User: A histidine that relays phosphate during bacterial sugar uptake marks this site on the phosphocarrier protein HPr from Entomospira. How does a 70-residue minibinder fare against it?

Target: MISKTITITSPIGLHSRLAAGFVEQAKRFHSEIKMQRGEIFCNAKEFLKVLKLSVTQDSQVTLWVEGDDEEDALAQLSHYLETLTDQEIPMLDDDEAALLLQNAKKS

Starting binder: SPAMAEANRRANTPEGRQLIRDALAELREESRRRGIPPERFRAFVELVEDLLREGEVALALDVIEIFTNQ

Reply: The binder's second and fourth helices supply most contacts, around that histidine, target H15, and the helices carrying target R17 and F47. All structures and binding effects here are computed and would need experimental confirmation.

User: Binder T13, in a loop, grazes target E24. Could T13K cost some grip?

Reply: Yes, the predicted grip loosens. Lysine might seem to suit a glutamate, but no reliable pose emerges, and the contacts don't explain why.

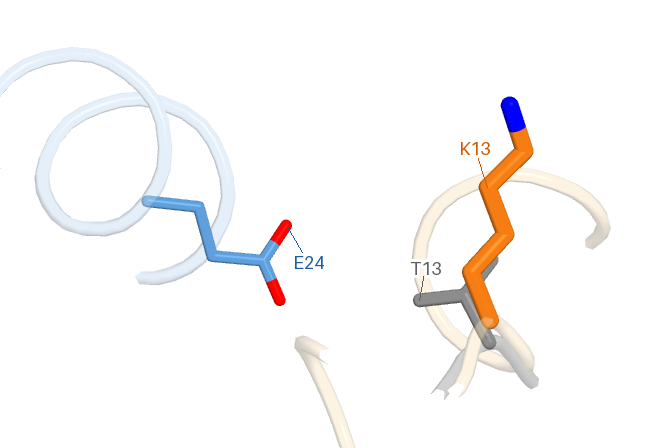
T13K beside target E24, with the old side chain gray, the new one orange and target residues blue. Only one of the repeated predictions is pictured each time, with dashes for its possible hydrogen bonds; a bond that most other predictions lack is treated as absent in the text.

User: Binder L19 packs against target A20, V23, E24 and F47, and binder L27 against target L48. Binder E65 hydrogen-bonds to target H15 and S16 and touches L51. What's the effect of L19W+L27Y+E65H?

Reply: Strongly negative, by prediction, with no dependable pose. Three new rings may crowd the interface, but none can be singled out.

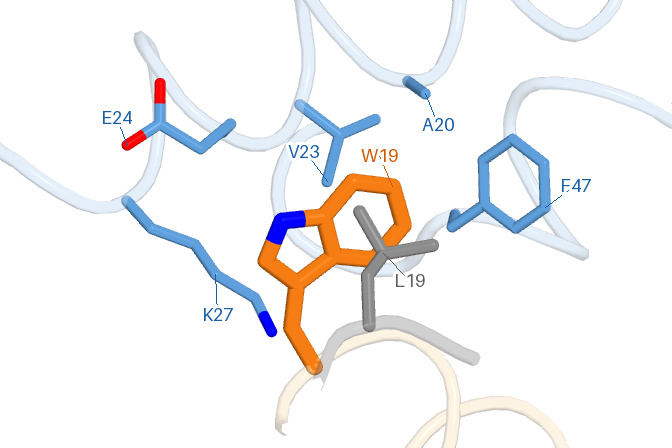
L19W with target A20, V23, E24, K27 and F47.

User: Binder L61, in helix 4, meets target R17, A20 and F47. Does the binder attach better after L61F?

Reply: No, it is predicted to attach about as before. Phenylalanine keeps target A20 and F47 but drops R17, while binder L19 gains target K27 and binder E65 another hydrogen bond to target S16. The changes may cancel.

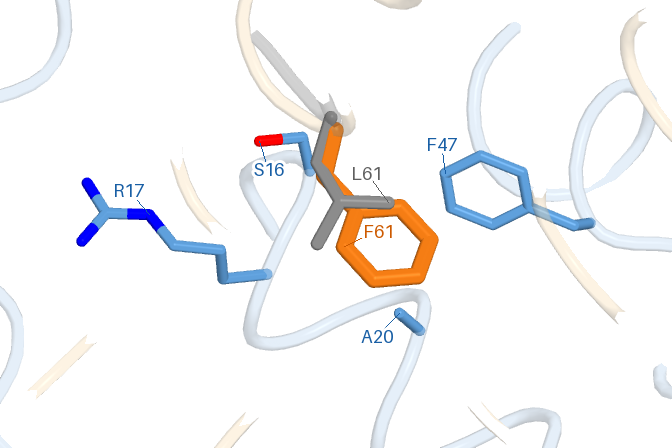
L61F with target S16, R17, A20 and F47.

User: Binder L27, in helix 2, rests against target L48. Summarise the binding consequence of L27A.

Reply: Reduced predicted binding, without a convincing pose. Alanine is probably too short to cover that leucine.

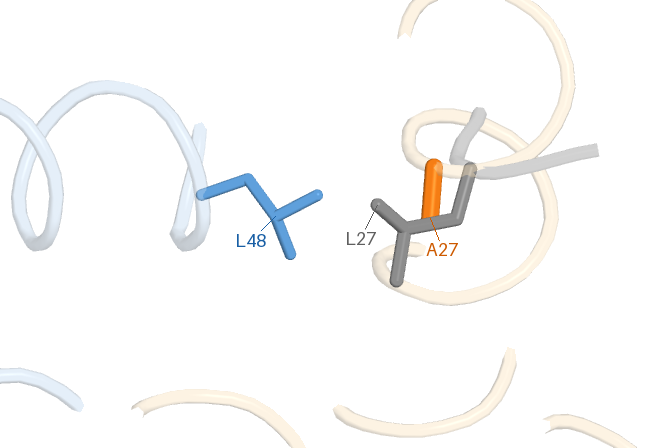
L27A beside target L48.

User: Binder I64, in helix 4, only brushes target F47 and L48. In what direction, if any, would I64K move binding?

Reply: Sharply downward in the prediction, and the pose becomes uncertain. Burying a charge beside these hydrophobic residues is probably costly.

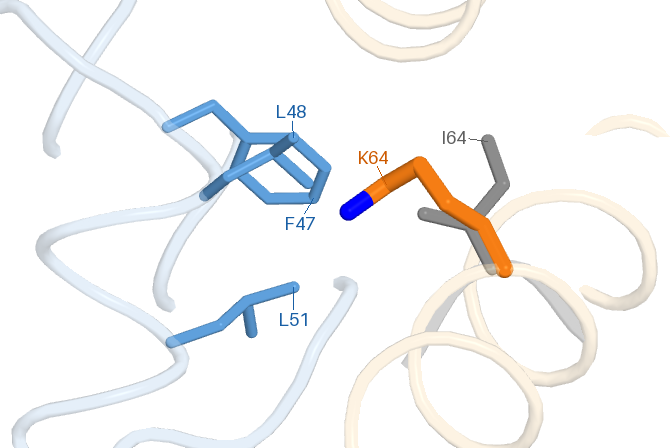
I64K, overlaid on the lead's pose, with target F47, L48 and L51.

User: Binder A58, in helix 4, lies against target R17. What's the verdict on A58D?

Reply: Very unfavorable: much weaker predicted binding, with no trustworthy pose. Aspartate could pair with arginine in principle, but this spot may be too tight for a carboxylate and its surrounding water.

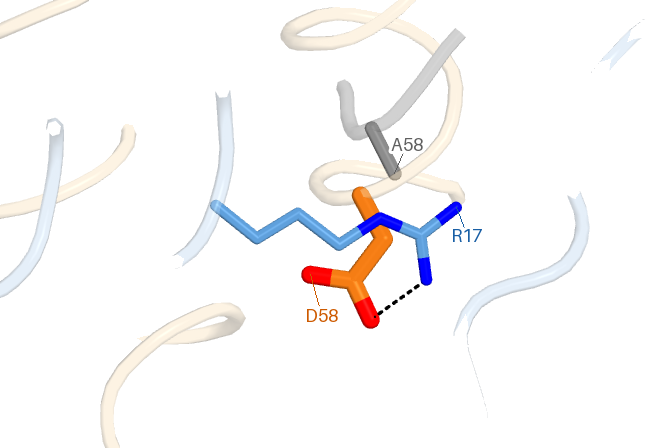
A58D beside target R17.

User: Could I64M, at that light contact with target F47 and L48, cost some grip?

Reply: Yes, the modelled grip loosens, though less than with lysine, and the pose is unreliable. Methionine is hydrophobic too, so isoleucine's compact, branched shape may matter, perhaps within the binder's own core.

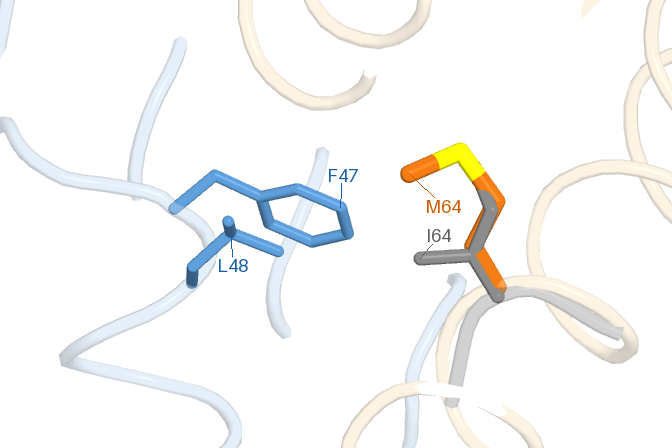
I64M with target F47 and L48.

User: What's the effect of L19F, in helix 2, where leucine meets target A20, V23, E24 and F47?

Reply: Strongly negative in the model, which finds no firm pose. The patch probably lacks room for a rigid aromatic ring.

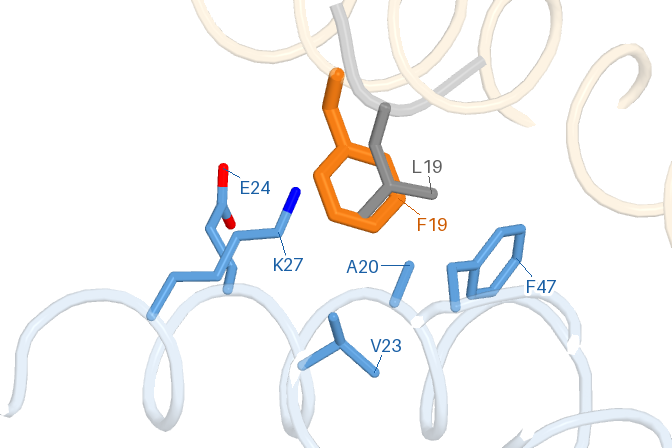
L19F with target A20, V23, E24, K27 and F47.

User: Binder L47, in helix 3, packs against target L100, L101 and A104. Does L47Q make it attach better?

Reply: Yes, it is predicted to attach better, and this variant becomes the current lead. Glutamine only skims target L100 and N103, while binder E65 gains a hydrogen bond to target S16. Looser packing at this edge may let the main interface settle, though the contacts don't establish that.

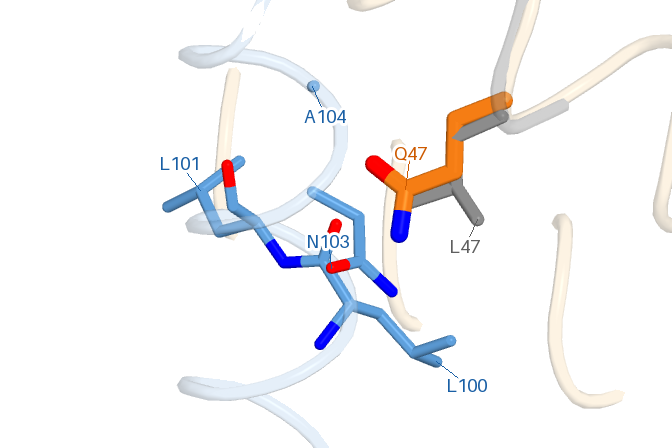
L47Q with target L100, L101, N103 and A104.

User: Now binder L19 contacts target A20, V23 and F47, binder A23 contacts target L48, and binder Q47 skims target L100 and N103. Summarise the consequence of L19H+A23Y+Q47L.

Reply: Greatly reduced predicted binding, with no reliable pose. The variant adds two rings at hydrophobic contacts and undoes the helpful glutamine, so the blame cannot be apportioned.

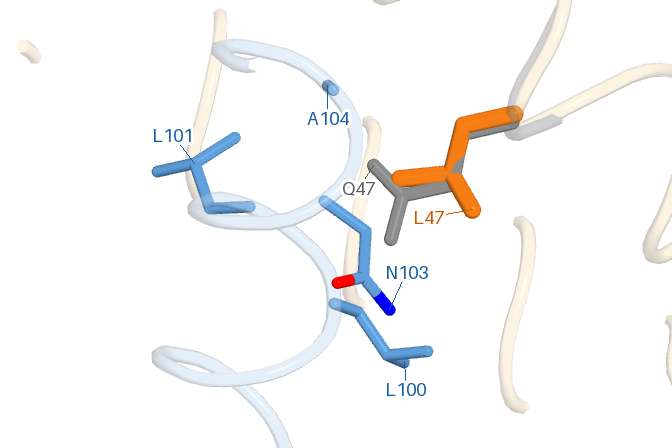
Q47L, overlaid on the lead's pose, with target L100, L101, N103 and A104.

User: In the current lead, binder L27 still touches target L48. Which way would L27A move binding here?

Reply: Steeply downward, as modelled, again without a settled pose. Losses in both backgrounds suggest that this leucine pairing matters.

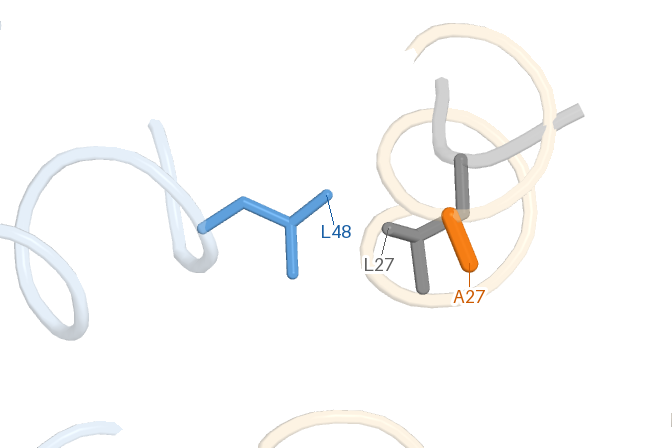
L27A, overlaid on the lead's pose, beside target L48.

User: Binder E65, in helix 4, hydrogen-bonds to target S16, including its backbone, and touches L51. What's the verdict on E65Y?

Reply: Very unfavorable: much weaker predicted binding. Tyrosine packs against target H15, S16 and L51, but the hydrogen bonds vanish, as do other contacts with target V23, L100 and R17. A carboxylate probably suits this helix's start, where backbone NH groups need acceptors.

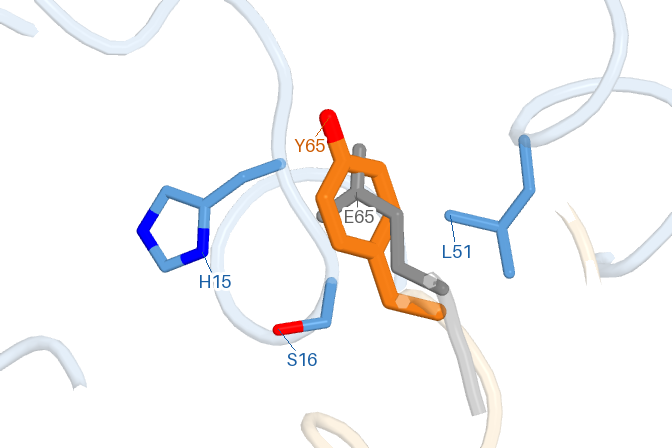
E65Y with target H15, S16 and L51.

User: Could A58I, replacing the alanine against target R17, cost some grip?

Reply: Yes, the computed grip loosens. Isoleucine still meets target R17, but binder L59 loses target L100. Extra bulk may nudge helix 4 away.

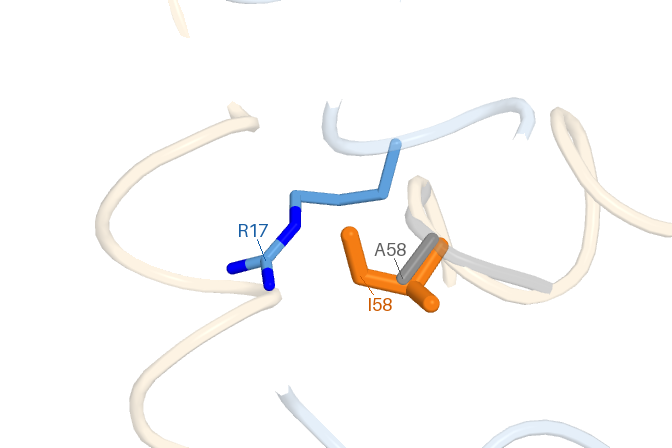
A58I beside target R17.

User: Binder E26, in helix 2, forms a salt bridge with target K49, touches L48 and sits near the like-charged E46. What's the effect of E26M?

Reply: Strongly negative, by prediction. Methionine only grazes target E46 and L48, the bridge disappears, and binder L59 loses target L100. The bridge apparently outweighs any repulsion from target E46.

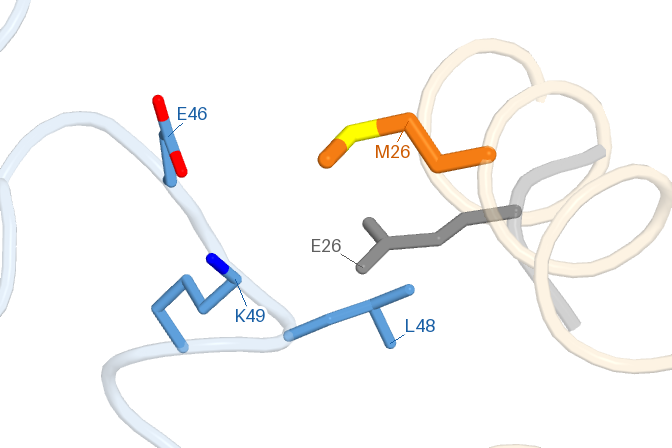
E26M with target E46, L48 and K49.

User: Binder T68, near the end of helix 4, touches target K52. Does T68L make it attach better?

Reply: Yes, it attaches better in the model, so T68L joins L47Q in the current lead. Leucine keeps target K52 and also reaches L51, probably extending the hydrophobic contact.

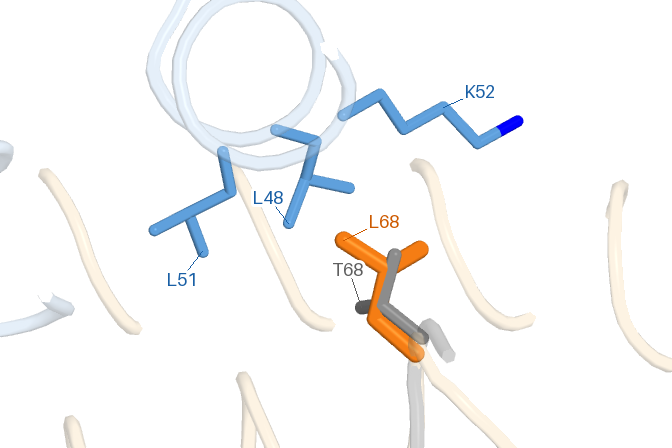
T68L with target L48, L51 and K52.

User: Binder L19 rests on target A20, V23 and F47. Summarise the consequence of L19I.

Reply: Essentially unaltered predicted binding, so the lead stands. Isoleucine keeps those contacts and adds target E24. Binder D22 gains a salt bridge with target K27, but binder G16 loses its backbone hydrogen bond to target E24, and binder E15 nears that like charge. The trade looks even.

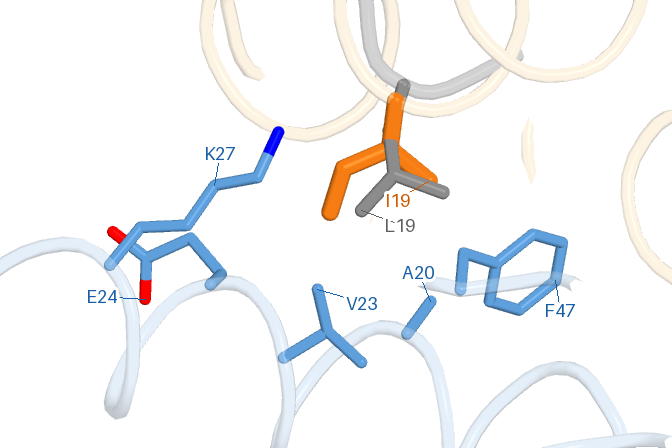
L19I with target A20, V23, E24, K27 and F47.

User: Which way would A58S move binding, given the alanine's contact with target R17?

Reply: Downward, in the prediction, although serine hydrogen-bonds to target R17 and binder M4 gains target P90. With aspartate and isoleucine also worse, the position seems to prefer something both small and nonpolar.

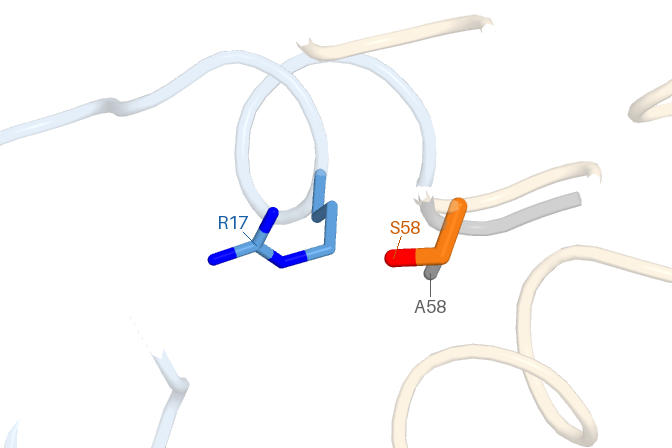
A58S beside target R17.

User: Binder L59, in helix 4, now makes only faint contact with target L92. What's the verdict on L59S?

Reply: Indifferent: no real change is predicted, and the lead keeps leucine. Serine grazes the same residue, suggesting this contact contributes little.

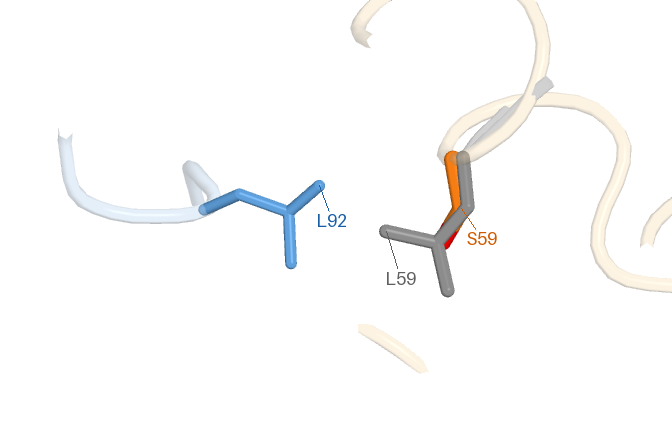
L59S beside target L92.

User: Binder L19 meets target A20, V23 and F47, binder L61 meets target R17, A20 and F47, and binder A25, in helix 2, has no lasting target contact. Could L19I+A25R+L61F cost some grip?

Reply: No, the predicted grip tightens, and all three enter the current lead. Binder I19 contacts target V23, E24 and F47, binder F61 contacts target S16, A20 and F47, and binder R25 still has no steady partner. Binder D62 adds packing against target R17, although binder G16 loses its hydrogen bond and binder E15 and E26 approach like charges. L19I and L61F were each neutral in earlier leads and A25R is untested alone, so the gain belongs to the combination.

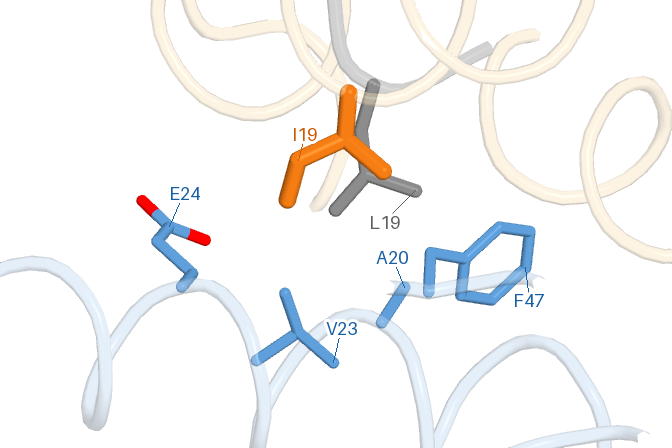
L19I with target A20, V23, E24 and F47.

User: Which design comes out best, and what does this target want?

Reply: The best carries L19I+A25R+L47Q+L61F+T68L, with a confidently modelled interface and far better predicted binding than the start.

Final binder: SPAMAEANRRANTPEGRQIIRDALRELREESRRRGIPPERFRAFVEQVEDLLREGEVALAFDVIEIFLNQ

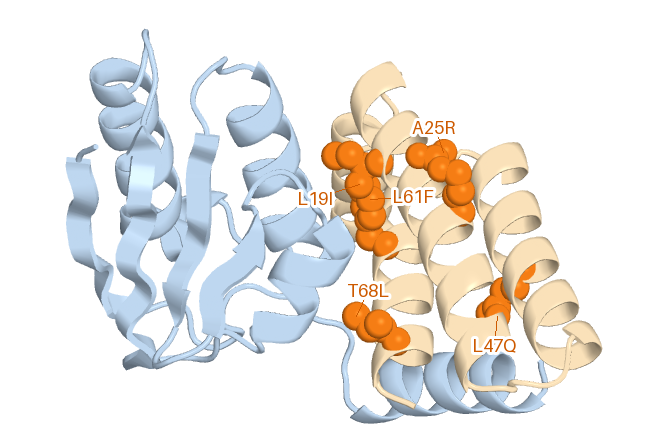
The final complex, with the target pale blue, the binder pale orange and the substituted side chains as orange spheres.

The predictions favor a closely fitted hydrophobic center. That means leucine or isoleucine at binder 19 and leucine or phenylalanine at 61 around target F47, isoleucine at 64, leucine at 27 against target L48, and leucine at 68 against target L51 and K52.

Around it, they favor glutamate at binder 65 for target S16 and at 26 for target K49. Binder D62 and E30 form salt bridges with target R17 and K52, though neither is tested by substitution. Binder 58 does best as alanine and 47 does better as glutamine than leucine, while 59 tolerates serine.

They argue against an aromatic ring at binder 19, shortening 27, lysine at 13, lysine or methionine at 64, added bulk or polarity at 58, and trading the glutamates at 26 and 65 for bulky, uncharged side chains.